Substitutions in a minibinder against a CENP-V/GFA domain-containing protein

The target was a CENP-V/GFA domain-containing protein from Eurotiomycetes.

Target sequence: MEGHCQCGQIRFRTPLPEPQALYICHCTECRHQSSSTYGMTAIFPFFDIAAFAPHPSAIAVYARPNPHGRTEGYFCTACGSRLVHVAVSSSSSSSSSTSQPRTLSVKAGCLDGLSKEMMRRAVHIWTRSAVVDIPEDAVQYVEEPPGGSFQEEEEEEEAAGE

Starting binder sequence: QSEEERWAERVRRSFRQLADMFVQYYKKGKYKDAAAAKETLVVAIELIQANNPELRRQLEQILRDALAEL

Co-folded model of the target and the binder:
Amino acid sequence: MEGHCQCGQIRFRTPLPEPQALYICHCTECRHQSSSTYGMTAIFPFFDIAAFAPHPSAIAVYARPNPHGRTEGYFCTACGSRLVHVAVSSSSSSSSSTSQPRTLSVKAGCLDGLSKEMMRRAVHIWTRSAVVDIPEDAVQYVEEPPGGSFQEEEEEEEAAGE
Amino acid sequence: QSEEERWAERVRRSFRQLADMFVQYYKKGKYKDAAAAKETLVVAIELIQANNPELRRQLEQILRDALAEL
């Protein structure tokens, strides 16, 4: 899929033709982060968004703590568009092997190829704080799903094979 | 090490991972997935890294090496 920030200076393609999963998060943190009624993330195999910035100062990071370390949100410094979130673990930072995440959370609003069909398959989370109606046939959770993972099992097997 | 050097190393690492993904998908017969992974590499080389000729050359070499494995 093609994606870009609002001003277009950061332009990328995703390493799969469609996301592995699509999440719509209704939590207040995601609403404040997105300045919208919900946050939306498309899960892809990891790629470093830095590779698509024209120079190092075109992209910046906002980091916030979470129970497992921190979430790094990368955004365009010219237009402010949040592009990706990276989960950084506090427990594995000293390894000399590839310690990067196996998946990337792409902010789905920056993707050109979203469809109504993809949106119908989206998993709604934190519906307790939802401010919009959720389709009756959508997969949904009041908080997080059991396990809390946004990634497929096959991708976990590849990373674990190190 | 400068910010630019750390940046360049991050980009090279990401490219090697994507190149490996491209090769694996192609060898598994997942040609749509392989094409998407290759397009990601091509876009970054041609459109975004043009202002860093040394890094661009290194990324082009990573792509050439991946193509030679097919």

All structures and outcomes below were computed, and none was confirmed by experiment.

The first mutant combined Q24R and T40S. Gln24, in the binder's first helix, had no lasting target contact, while Thr40, in the second, hydrogen-bonded to the backbone of target Arg13 and Thr14 and lay against Arg13 and Phe52. The mutant was predicted to bind far better than the start and became the current lead. Ser40 kept only the Arg13 contacts, Arg24 found no partner, and binder Leu47 now met target Phe52. The smaller serine may have let the helix settle differently, but neither substitution was tested alone.

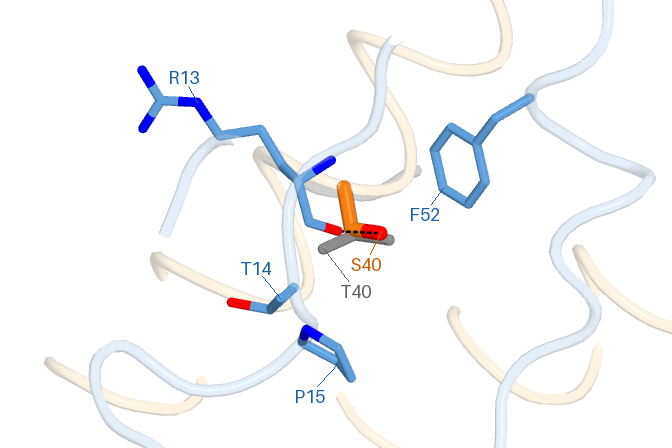
T40S beside target Arg13, Thr14 and Phe52, with the old side chain gray, the new one orange and target residues blue. In every panel, a dashed line is a polar contact in that particular model; a bond that most other predictions lack is treated as absent in the text.

W7N replaced a first-helix tryptophan that rested on target His55 and Pro56. This mutant was predicted to bind worse than the current lead, so Trp7 stayed. Asn7 made no consistent contact and the binder shifted, probably because a short polar side chain could not cover the same surface as the broad ring.

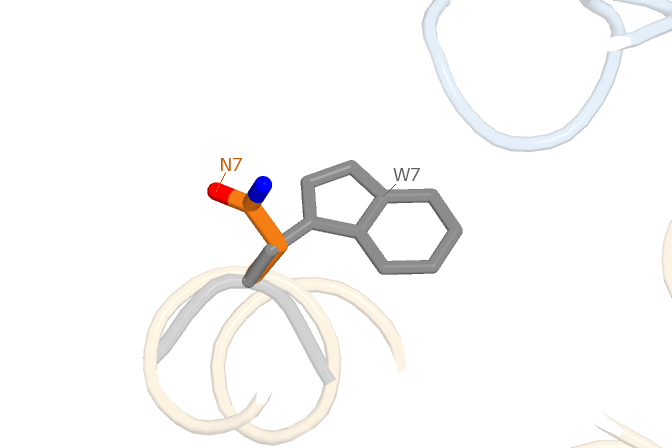
W7N, with the old binder laid onto the new pose and no target residue near enough to draw.

K30H changed a lysine in the binder's connecting loop that had no regular partner on the target. Predicted binding was about the same, and the substitution was not kept. His30 was equally unengaged, suggesting that the position contributed little in this pose.

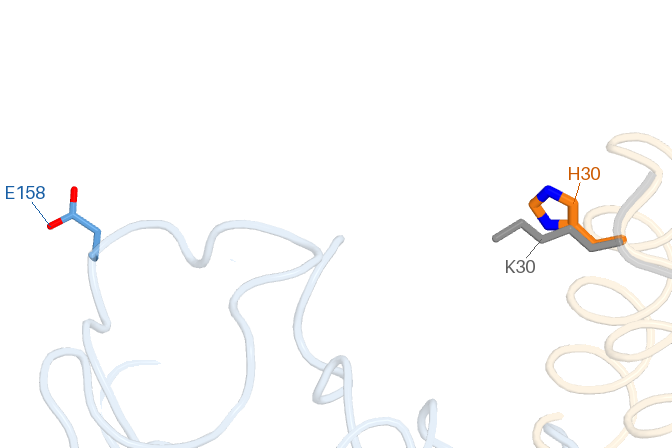
K30H, shown with target Glu158.

In the second helix, A36L enlarged an alanine that sat against target Leu16 and Pro17. The mutant was predicted to bind far worse and was dropped. It could not be placed on the target with confidence, so its contacts were unknown; plausibly, leucine did not fit where a methyl group had.

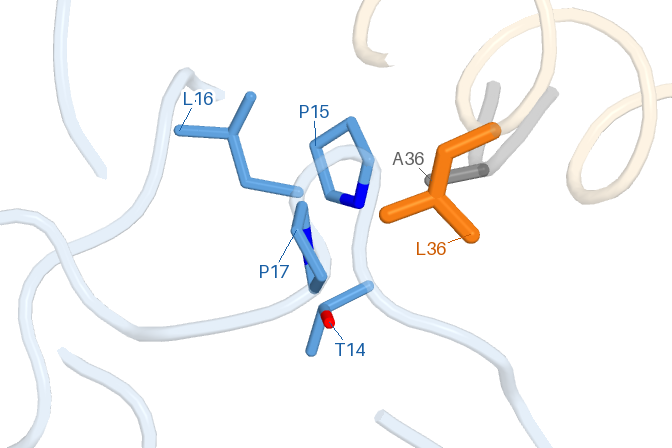
A36L beside target Pro15, Leu16 and Pro17.

D33E and S40L came together. Binder loop residue Asp33 touched target Leu16, and Ser40 hydrogen-bonded to the backbone of target Arg13. The pair was predicted to bind far worse, leaving the current lead in place. No reliable pose emerged. Leucine lacks serine's hydroxyl and needs more room, which could explain the loss, although D33E may have contributed.

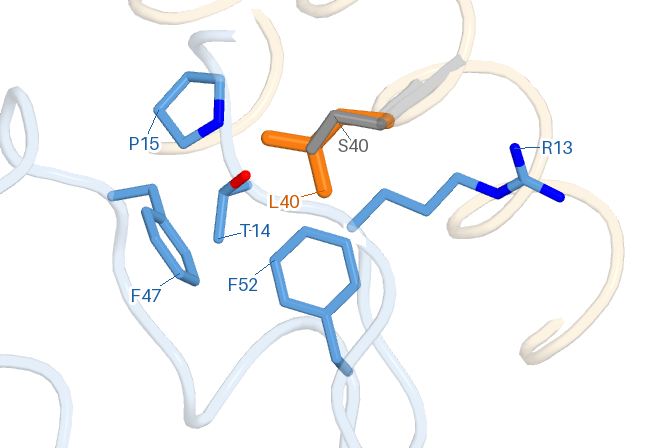
S40L, made alongside D33E, near target Arg13, Phe47 and Phe52.

Y25R exchanged a first-helix tyrosine that leaned on target Leu16. With arginine there, the binder was predicted to bind far worse, and Tyr25 was retained. Arg25 reached target Leu16 and Pro45 and formed a salt bridge with Glu155, but the pose moved and binder Arg10 and Leu18 lost some packing. The new charge pair apparently did not make up for that disturbance.

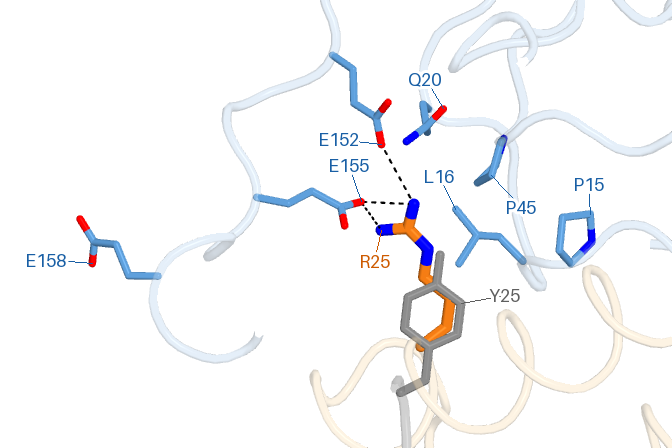
Y25R with target Leu16, Pro45 and Glu155.

The next mutant paired S14H with K32Q. In the first helix, Ser14 lay against target Asp48 and hydrogen-bonded to its backbone, while Lys32 in the loop grazed target Pro17. This combination was predicted to bind far worse and was set aside. Its position on the target was uncertain. A histidine ring may have crowded Asp48, though its effect could not be separated from that of K32Q.

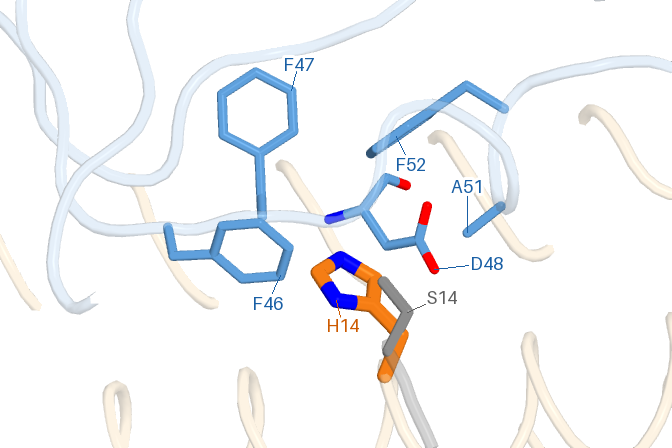
S14H near target Phe47, Asp48 and Ala51.

L18F altered a first-helix leucine nestled among target Pro15, Phe47 and Phe52. The phenylalanine version was predicted to bind far worse, so Leu18 remained. Phe18 touched the same residues, and the contacts alone did not explain the drop. Perhaps this hydrophobic patch suited a branched side chain more than a rigid, flat ring.

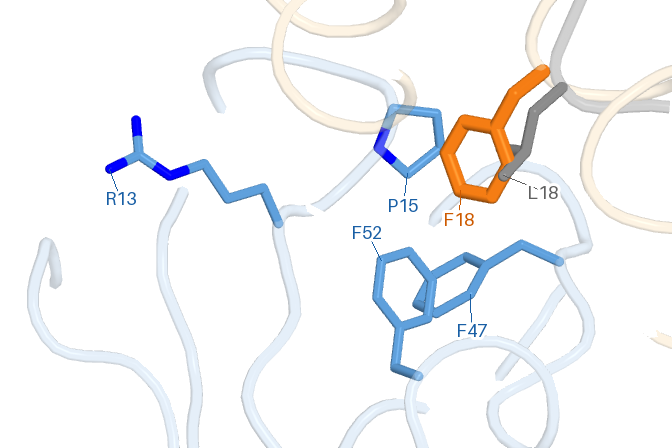
L18F among target Pro15, Phe47 and Phe52.

A44V added bulk to a second-helix alanine in contact with target Phe52. The mutant was predicted to bind about as well as the current lead and did not replace it. Val44 still met Phe52, while gains at binder Trp7 and Glu39 came with losses at Val11 and Leu18. These changes may have offset one another.

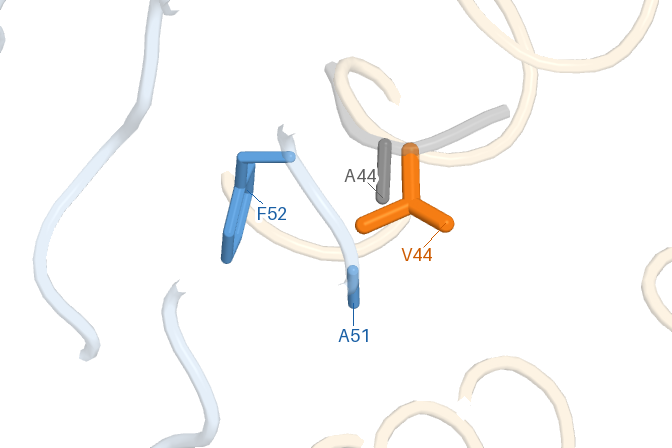
A44V beside target Ala51 and Phe52.

R24Y and L47F introduced aromatic rings at Arg24, which had no stable contact, and at Leu47, which rested on target Phe52 from the end of the second helix. The resulting binder was predicted to bind worse, and neither substitution was kept. Tyr24 stayed unengaged, and Phe47 only brushed target Gln9, Arg11, Phe52 and Pro54. Looser packing at position 47 was a plausible cause, though it was not isolated.

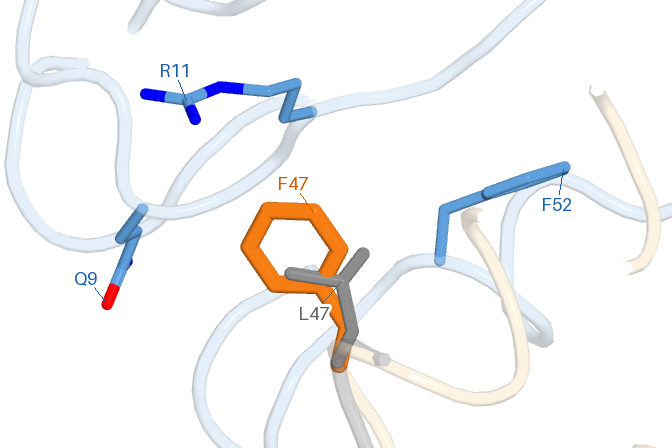
L47F with target Gln9, Arg11 and Phe52.

R10N replaced a first-helix arginine that formed a salt bridge with target Asp48, hydrogen-bonded to Tyr74 and touched Ala50. It was predicted to bind worse, so the current lead kept Arg10. Asn10 made only slight contact with Ala50. Being short and neutral, it presumably could not stand in for arginine opposite the acidic Asp48.

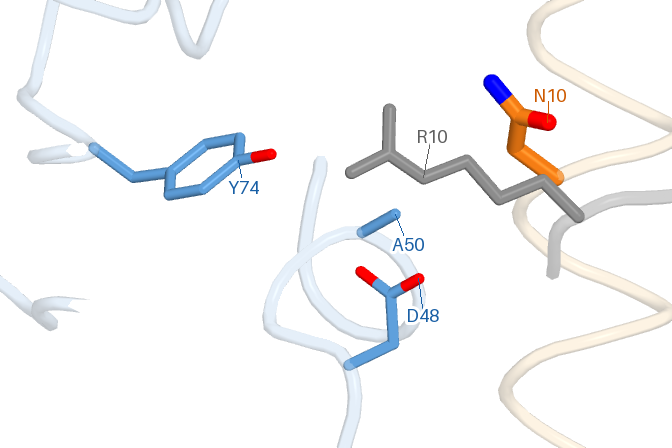
R10N with target Asp48, Ala50 and Tyr74.

E39K reversed the charge of a second-helix glutamate lying against target Arg13. The mutant was predicted to bind worse and was discarded. Lys39 still touched Arg13, but this brought two positive charges close together, making repulsion the likely cost.

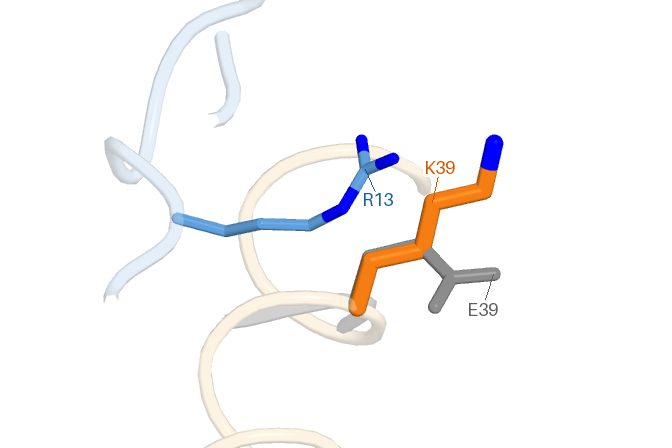
E39K beside target Arg13.

S40L was then combined with L47I, changing binder residues that contacted target Arg13 and Phe52, respectively. This mutant was predicted to bind far worse and was not carried forward. It gave no trustworthy pose. That both mutants containing Leu40 behaved this way pointed to limited room near the target backbone, although each carried a second substitution.

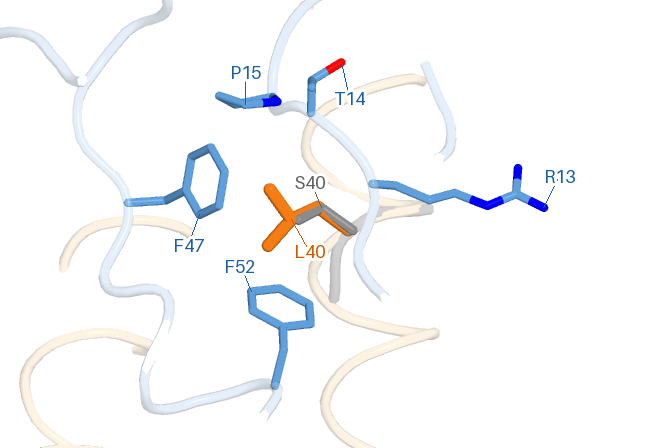
S40L, made alongside L47I, near target Arg13, Thr14 and Phe52.

R13Y and E46Q changed one residue in each helix. The binder's own Arg13 lightly touched target Gln100, and Glu46 skimmed target Arg11. Together they gave a binder predicted to bind far worse, and the current lead stood. Tyr13 lay against target Thr98 and Gln100, while Gln46 had no persistent contact. Lost attraction to Arg11 may have mattered, but the contacts did not account for so large a drop.

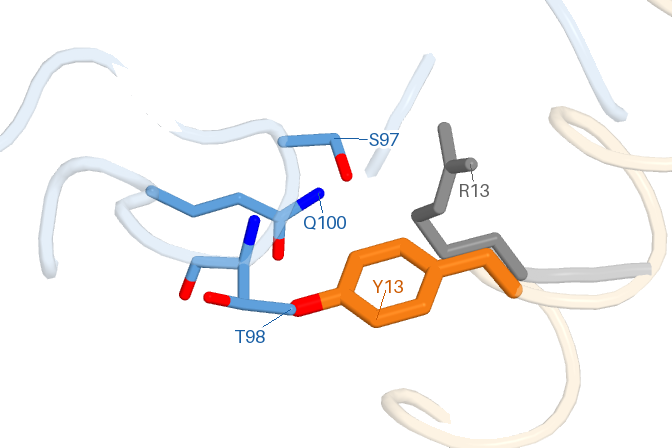
R13Y with target Ser97, Thr98 and Gln100.

R13T changed only that binder arginine at the edge of target Gln100. Predicted binding was essentially unchanged, and the substitution was left out. Thr13 had no steady partner, so the arginine seemed dispensable. The preceding loss therefore more likely came from adding tyrosine, from E46Q, or from both.

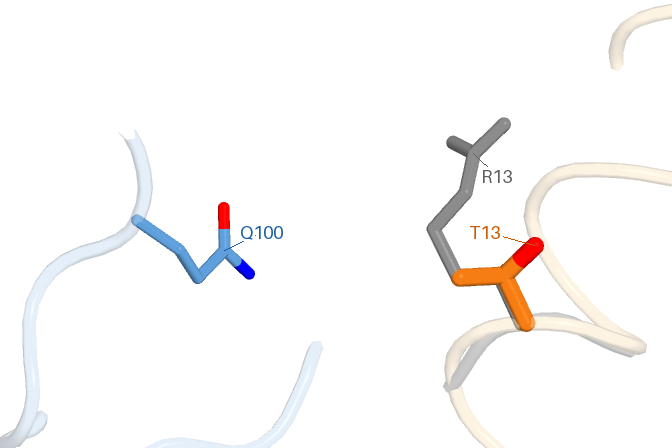
R13T, shown with target Gln100.

K28N shortened a lysine at the end of the first helix that made glancing contact with target Glu155 and Ala159. The mutant was predicted to bind about equally well, and Lys28 stayed. Asn28 lost those contacts, which suggested that they had been worth little.

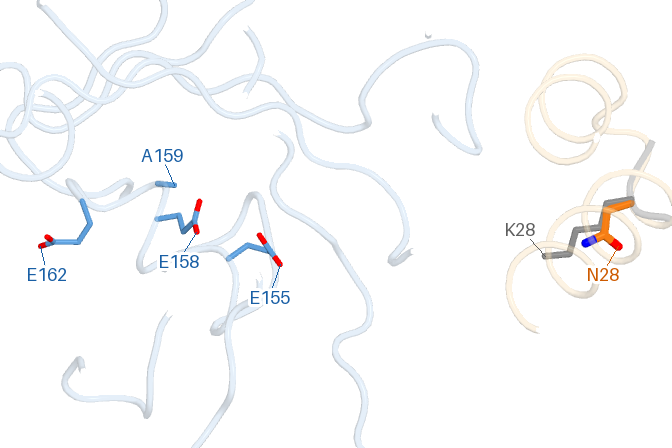
K28N with target Glu155, Glu158, Ala159 and Glu162.

S14G removed the serine side chain that touched target Asp48 and hydrogen-bonded to its backbone. This mutant was predicted to bind better and became the current lead, retaining Q24R and T40S. Gly14 only grazed target Asp48 and Ala51, but binder Glu3 now met target Pro56, and Glu39 formed a salt bridge with target Arg13. That bridge had also appeared in mutants that did not improve, so it was unlikely to be the whole reason. Room at position 14 may have mattered more than the hydrogen bond, consistent with the mutant containing histidine there.

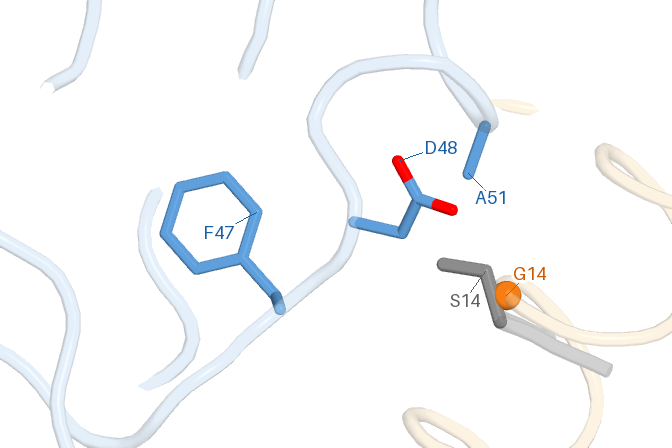
S14G beside target Phe47, Asp48 and Ala51.

F15A trimmed the neighboring binder phenylalanine, which scarcely reached target Ala51. Compared with the current lead, the mutant was predicted to bind better, and it took over. Ala15 had no lasting contact, but the pose shifted: binder Trp7 gained packing with target Ala50, Met21 with Phe47, and Phe22 with Pro15, while some contacts of binder Glu3, Trp7 and Arg10 disappeared. Removing the ring probably helped indirectly, by letting the first helix reseat.

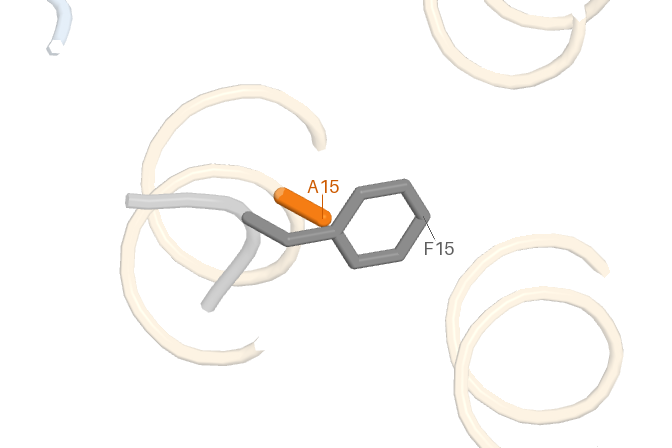
F15A, with no target residue near enough to draw.

The best design overall carried S14G, F15A, Q24R and T40S. It was predicted to bind far better than the start, with a confidently modelled interface.

Final binder sequence: QSEEERWAERVRRGARQLADMFVRYYKKGKYKDAAAAKESLVVAIELIQANNPELRRQLEQILRDALAEL

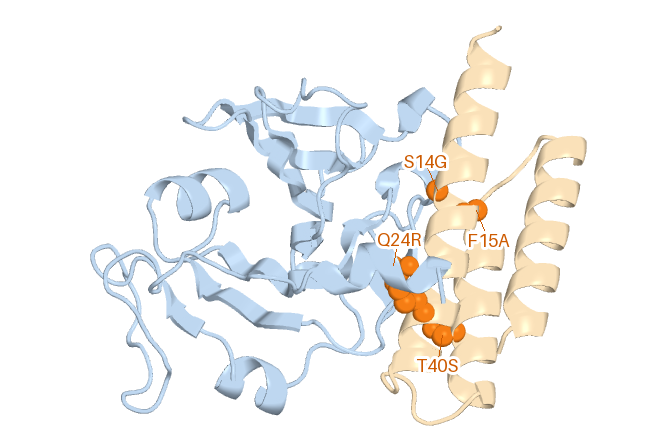
The final complex, with the target pale blue, the binder pale orange and side chains that differ from the start as orange spheres.

The predictions favored a binder that covered the target's hydrophobic Pro15, Phe47 and Phe52 with well-fitted nonpolar side chains: leucine at position 18, supported by Met21, Phe22, Leu47 and Ile48. On either side, they favored aromatic rings, with Trp7 against target His55 and Pro56 and Tyr25 against target Leu16 and Pro45. Complementary charges were preferred, with Arg10 facing target Asp48 and Glu39 facing target Arg13. Binder Tyr31 and Gln49 added hydrogen bonds to the target backbone in the final model, though neither was varied.

Small residues were favored at binder positions 14, 15 and 36, and probably at 40, while position 44 tolerated alanine or valine. The predictions argued against bulk at position 36 and probably at 14 and 40, phenylalanine at 18, asparagine at 7 or 10, arginine at 25, and a positive charge at 39.